# Shaping a minibinder for a RelE/StbE toxin

The target is a RelE/StbE family addiction module toxin from the Parcubacteria group.

Target sequence: MRSVTYSSILKKDQARMARRGKDGEKLVGAVFILATKGILPIQYSAHKLRGEYAGHWECHLESDWLLIYMITSETVLVVRTGTHADLFE

Starting binder: QQFSFDSELEEVIEAVLRIMESFGGSYSEASLAKLMKYILKIVFGIDPPERTILRAIKNFFRRKSRRKQ

This is the structural model for those sequences.
């Protein structure tokens, strides 16, 4: 199982989503799958980001609930979570 | 990949809870059992009855509360 690390802002991001009624267990499930298998089921629509986010991945915990992460053979870095507006606007 | 039941369930419970603790998330034993059922199927290819998972969760918390005073 890969080590899991978290950006300094991630807890704040997830607290915001929790206040909006989002189920944090969905995030935990995705992170556990990433840490163990290194790839998410196709339903998460995971893809690589480009430009300033080169080296990052984005997946969908729900249709407008995103998780941004980096992954190597040894680690998962959980970088950001939120809506598209939260993260990109 | 074959999954040895009781000892490996405990390890999965610990790992899931460590991740959840990092976010300050809330859960019930029932919600944790449903999450565990999902990830056990995806990650380990097994699908034990939810009641079996719930029993393992209850035993884990019973043991942990005795040890961590």
């Amino acid at each position: 199982m890969r080590s899991v690390t978290y950006s300094s802002i991630l807890k704040k991001d997830q607290a915001r989503m929790a206040r909006r009624g989002k189920d944090g267990e969905k995030l935990v499930g995705a992170v556990f799958i990433l840490a163990t298998k290194g790839i998410l089921p196709i339903q998460y629509s995971a893809h690589k980001l480009r430009g300033e986010y080169a080296g990052h991945w984005e997946c969908h915990l729900e249709s407008d609930w995103l998780l941004i992460y980096m992954i190597t053979s040894e680690t998962v870095l959980v970088v950001r979570t939120g809506t598209h507006a939260d993260l990109f606007e | 990949q074959q999954f040895s039941f009781d000892s490996e369930l405990e390890e999965v419970i610990e790992a899931v809870l460590r991740i959840m603790e990092s976010f300050g998330g809330s859960y019930s034993e029932a919600s944790l059992a449903k999450l565990m059922k999902y990830i056990l199927k995806i990650v380990f290819g097994i699908d034990p009855p939810e009641r079996t998972i719930l029993r393992a969760i209850k035993n884990f918390f019973r043991r942990k509360s005795r040890r961590k005073q």

All structures and outcomes here are computed predictions, with no experimental confirmation.

## Round 1

Binder F23 rests against target Y6, L10, Q14, L27 and V28, S31 hydrogen-bonds to target E25, and Y38 meets target I33 and Y44. Do the swaps F23M, S31G and Y38F make a stronger or weaker binder than the starting design?

Neither, it is predicted to be about on par, so the start remains the incumbent, the design each round edits until it is beaten. M23 keeps most of the ring's contacts. The hydrogen bonds to target E25 and Y44 vanish, suggesting they are dispensable here.

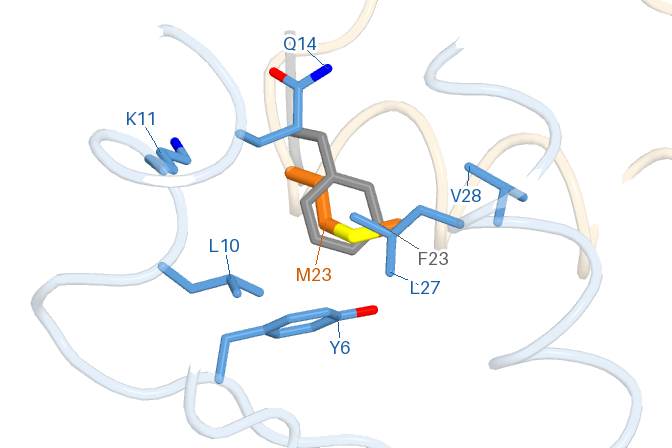
F23M near target Y6, L10 and V28, with the old side chain gray, the new one orange and target residues blue. These views use one predicted model apiece and draw its polar contacts as dashes; some don't hold up in repeat predictions, and the text doesn't count them.

## Round 2

Binder V16 and I19 share target F32, I19 also touches target V28 and V31, and I42 meets target I33 and P41. Do V16P, I19M and I42L disrupt association?

Yes, predicted association is severely disrupted. No reliable pose emerges. Proline, lacking a backbone hydrogen-bond donor, may break the binder's first helix.

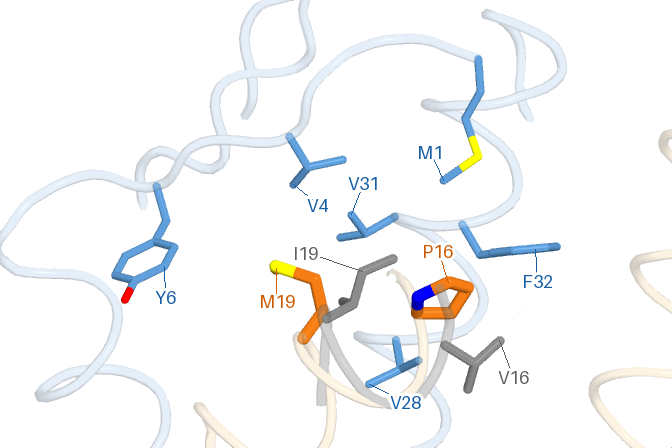
I19M and V16P near target V28, V31 and F32.

## Round 3

Binder S31 hydrogen-bonds to target E25, which binder L32 only grazes. What happens to binding with S31G and L32Q?

It likely drops sharply. The binder cannot be placed confidently. Since round 1 tolerates S31G, suspicion falls on glutamine, which may unsettle the binder's own packing.

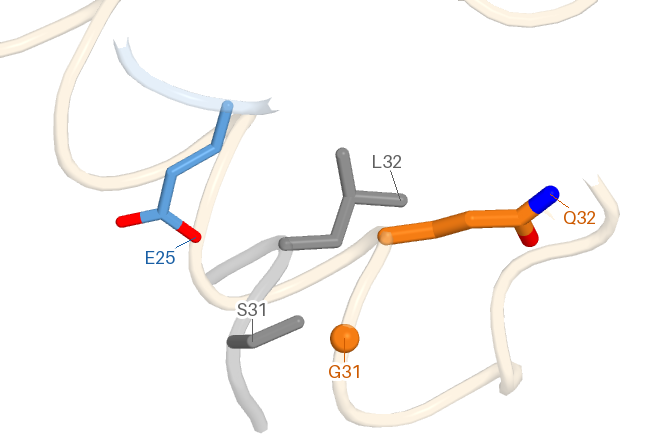
S31G and L32Q near target E25.

## Round 4

Binder I19 touches target V28, V31 and F32, S22 meets target Y6, and Y38 reaches target I33 and Y44. True or false: a variant with I19M, S22E and Y38I would outperform the incumbent.

False, it is predicted to underperform badly. E22 adds a backbone hydrogen bond with target K11, but M19 loses target V31 and I38 has no lasting contact. Thinner packing probably outweighs the new bond.

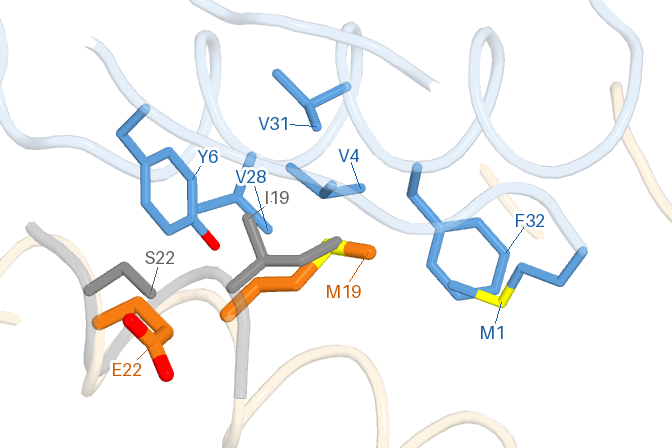
I19M and S22E near target Y6, V31 and F32.

## Round 5

Binder Y27, in the loop, skims target E25, while I39, in the second helix, touches target F32. Do Y27L and I39L make a stronger or weaker binder?

Stronger, by prediction, and both swaps carry forward. Binder L27 settles against target E25, and L39 spans target G29, F32 and I33. Leucine branches farther from the backbone than isoleucine and may better fill the space over that glycine, though either swap could be responsible.

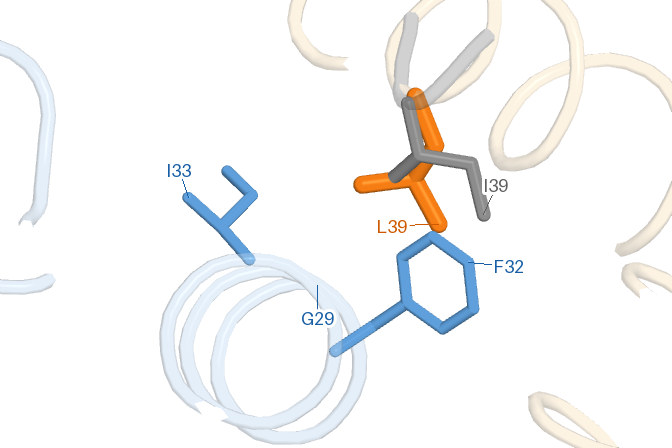
I39L near target G29, F32 and I33.

## Round 6

Binder S22 and F23 share target Y6, and F23 also covers target L10, L27 and V28. Do S22G and F23M disrupt association?

No, modelled association is essentially unaffected. G22 makes only faint contact, but M23 retains the ring's partners, suggesting that flexible, nonpolar methionine can stand in for an aromatic here.

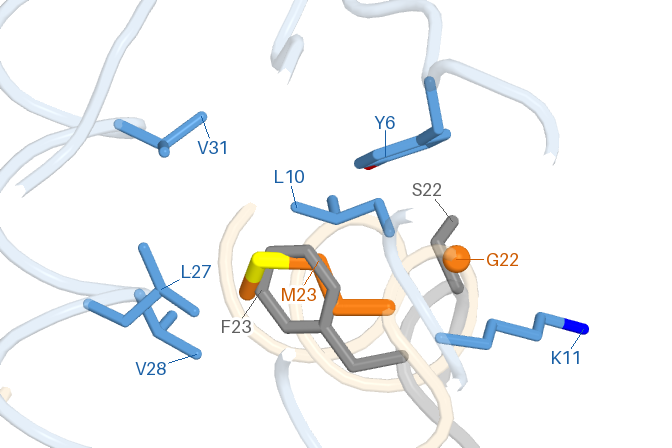
F23M and S22G near target Y6, L10 and L27.

## Round 7

Binder M20 lies against target G24 and V28, and L39 against target G29, F32 and I33. What happens to binding with M20G and L39H?

It likely falls steeply, and no dependable pose appears. Glycine removes a side chain and histidine brings polarity to a greasy patch, so both may hurt.

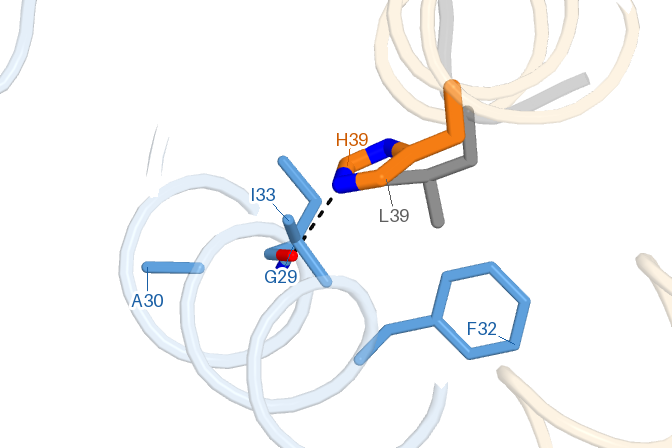
L39H near target G29, F32 and I33.

## Round 8

Binder S22 touches target Y6, while binder Q1 and K34 have no consistent target partner. True or false: a variant with Q1M, S22G and K34R would outperform the incumbent.

False, the two are expected to tie. R34 forms a salt bridge with target E25, G22 makes only light contact, and binder M1 stays unengaged. Exposed charge pairs often gain little because water competes for them.

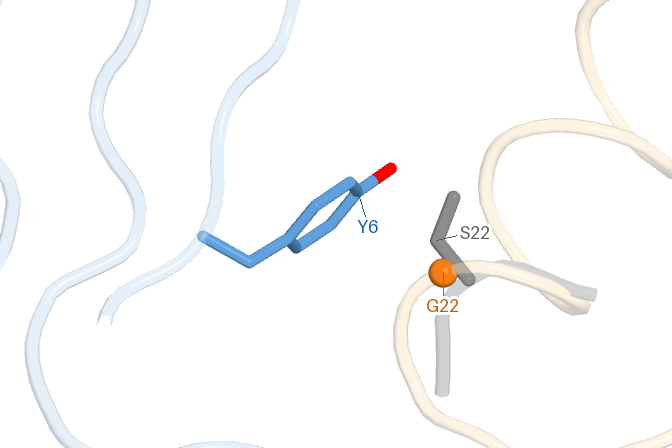
S22G near target Y6.

## Round 9

Binder S22 and F23 occupy the patch around target Y6, and L39 covers target G29, F32 and I33. Do S22M, F23I and L39F make a stronger or weaker binder?

Much weaker, by prediction. M22 keeps target Y6, but I23 loses target L10 and V28, and F39 loses target I33. Isoleucine may lack reach, while the bulky ring may pry the second helix away.

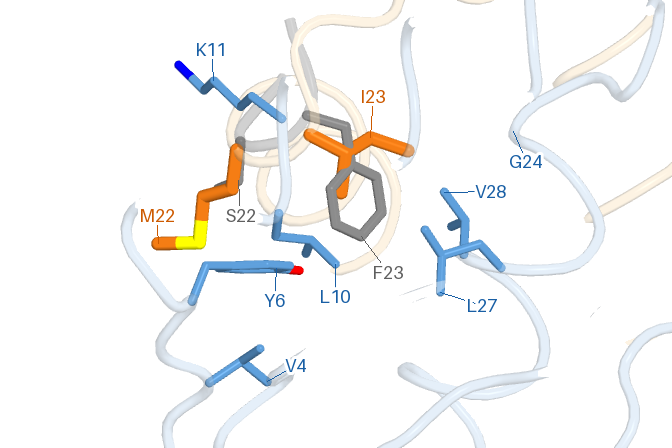
F23I and S22M near target Y6, L10 and V28.

## Round 10

In the binder's second helix, S31 brushes target E25 and L35 rests on target V28. Do S31N and L35S disrupt association?

Yes, computed association suffers greatly. N31 finds no stable partner, S35 scarcely reaches the target, and binder V16 loses target F32. Small, polar serine probably cannot replace leucine's packing.

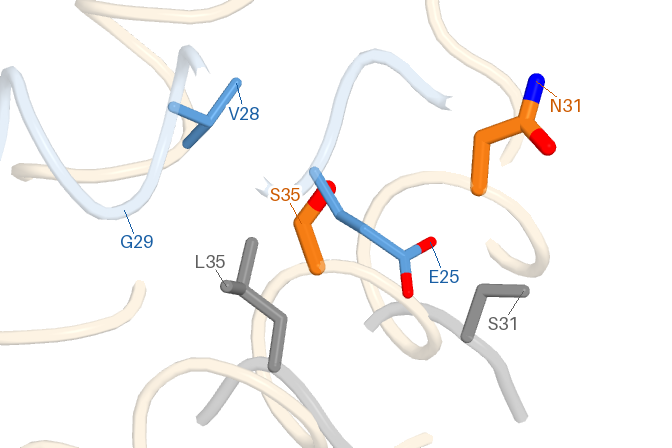
L35S and S31N near target E25, V28 and G29.

## Round 11

Binder I19 contacts target V28, V31 and F32, and binder L27 leans on target E25. What happens to binding with I19T and L27F?

It likely goes far down. F27 adds target V28, but T19 loses target F32. A smaller, more polar residue amid this hydrophobic patch is a plausible cause, though the swaps are not separated.

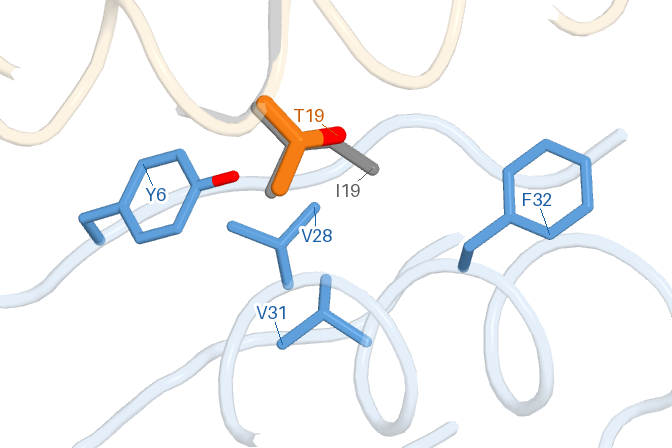
I19T near target V28, V31 and F32.

## Round 12

Binder I19 and V43 flank target F32, V43 also meets target I33, T36 and K37, and Y38 hydrogen-bonds to target Y44. True or false: a variant with I19T, Y38I and V43S would outperform the incumbent.

False, it is predicted to fall far short, with no trustworthy pose. Hydroxyl-bearing replacements probably erode the nonpolar faces of both binder helices.

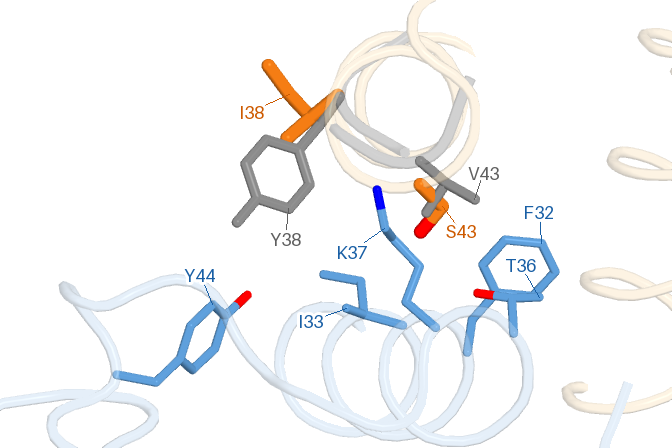
V43S and Y38I, laid onto the earlier design's pose, near target F32, I33 and Y44.

## Round 13

Binder L39 and I42 share target I33, and L39 also covers target G29 and F32. Do L39K and I42M make a stronger or weaker binder?

Far weaker, as modelled. The binder's placement is uncertain, but burying lysine's charge against nonpolar residues is a likely cost.

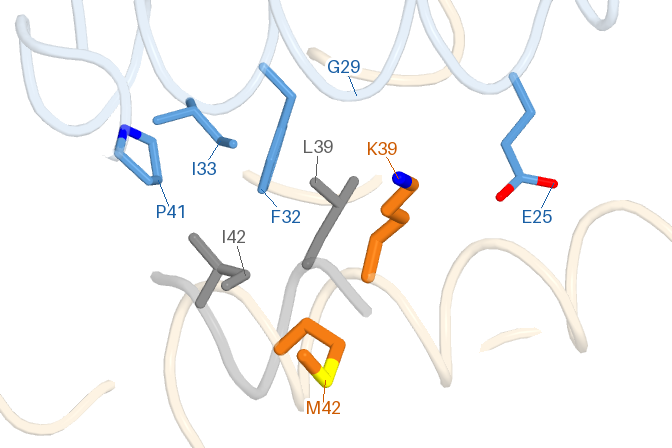
L39K and I42M near target G29, F32 and I33.

## Round 14

Binder V16 touches target F32, and binder L27 touches target E25. Do V16E and L27A disrupt association?

Yes, predicted association is heavily disrupted. A27 keeps its partner, but the pose shifts: E16 moves to target V28, and binder F23 loses target Y6 and L10. The carboxylate may resist burial beside an aromatic ring.

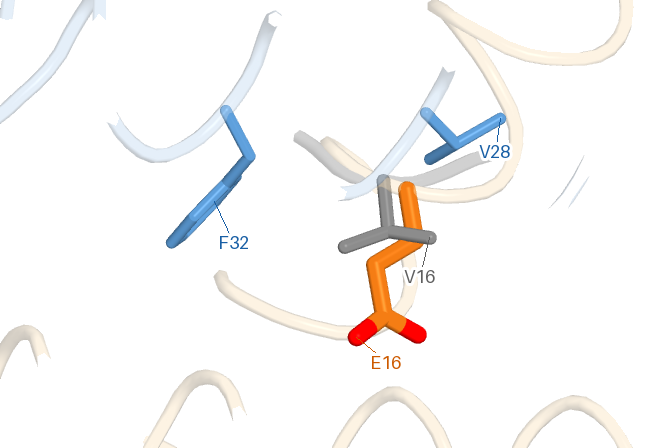
V16E near target V28 and F32.

## Round 15

Binder F23 covers target Y6, L10, L27 and V28, the binder's loop residue G25 has no regular partner, and I42 meets target I33. What happens to binding with F23M, G25V and I42T?

It likely goes up, and all three swaps join the incumbent. V25 reaches target Q14, G24 and V28, M23 adds target V31, and T42 keeps target I33. Earlier variants containing F23M only tie, so valine's added surface is a plausible but unproven source of the gain.

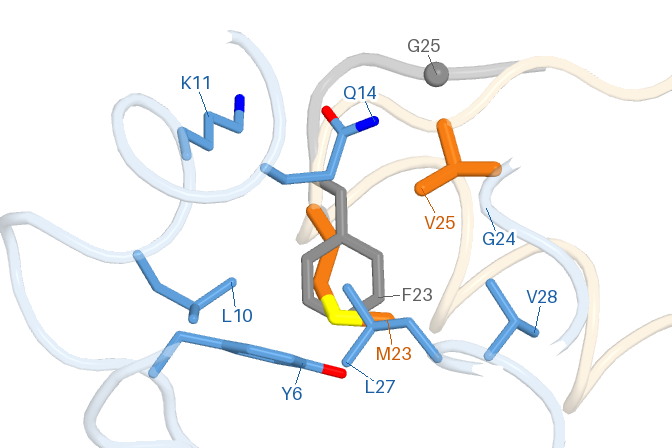
F23M and G25V near target Y6, Q14, G24 and V28.

## Round 16

Binder A15 touches target M1 and F32, I19 meets target V28, V31 and F32, and S31 grazes target E25. True or false: a variant with A15F, I19F and S31H would outperform the incumbent.

False, it is expected to underperform. F15 spreads widely, F19 shifts toward target Y6, and H31 stays peripheral. Binder V16 and M20 lose target F32 and V28, respectively, suggesting that the rings crowd out their neighbors.

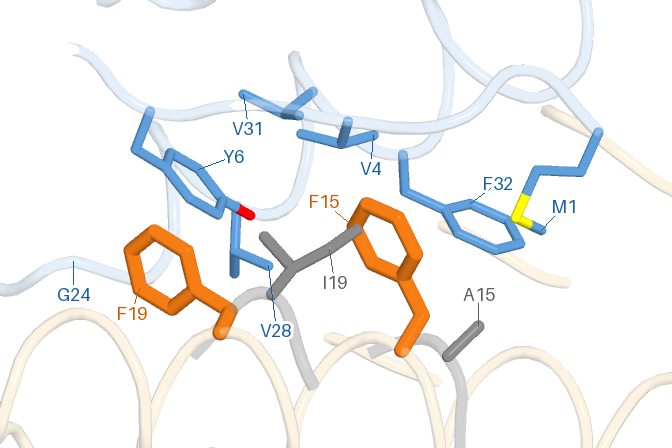
A15F and I19F near target Y6, V31 and F32.

## Round 17

Binder V12 and A15 border target F32, A15 also meets target M1, and S31 skims target E25. Do V12I, A15T and S31G make a stronger or weaker binder?

Neither, predicted binding is about on par, and the incumbent stays. Each new residue keeps the same partners, so these positions appear to accept modest changes.

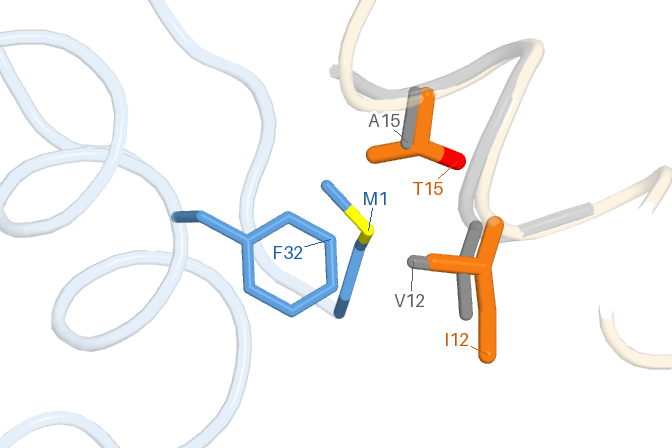
A15T and V12I near target M1 and F32.

## What the predictions favor

The best design comes from round 15. It carries F23M, G25V, Y27L, I39L and I42T, and is predicted to bind better than the start.

Final binder: QQFSFDSELEEVIEAVLRIMESMGVSLSEASLAKLMKYLLKTVFGIDPPERTILRAIKNFFRRKSRRKQ

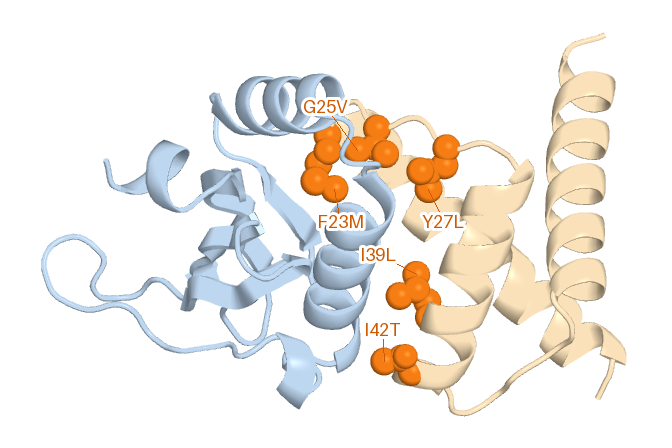
The final complex, with the target pale blue, the binder pale orange and side chains that differ from the start as orange spheres.

The predictions favor a fitted hydrophobic surface over target V28, G29, V31, F32 and I33. Binder V16, I19 and M20 in the first helix, and L35, L39 and V43 in the second, appear to carry it with medium-sized nonpolar side chains. Binder position 23 suits methionine or phenylalanine reaching toward target Y6 and L10, and the best loop has valine at 25 and leucine at 27.

At the binder's edges, positions 22 and 31 tolerate glycine, 42 accepts threonine, and 38 fares best in designs that keep it aromatic.

Because swaps come in groups, single-position lessons remain inferences. Still, the predictions disfavor charged or polar residues on the central face, proline or glycine replacing its helical anchors, and bulky rings at binder positions 15, 19 and 39.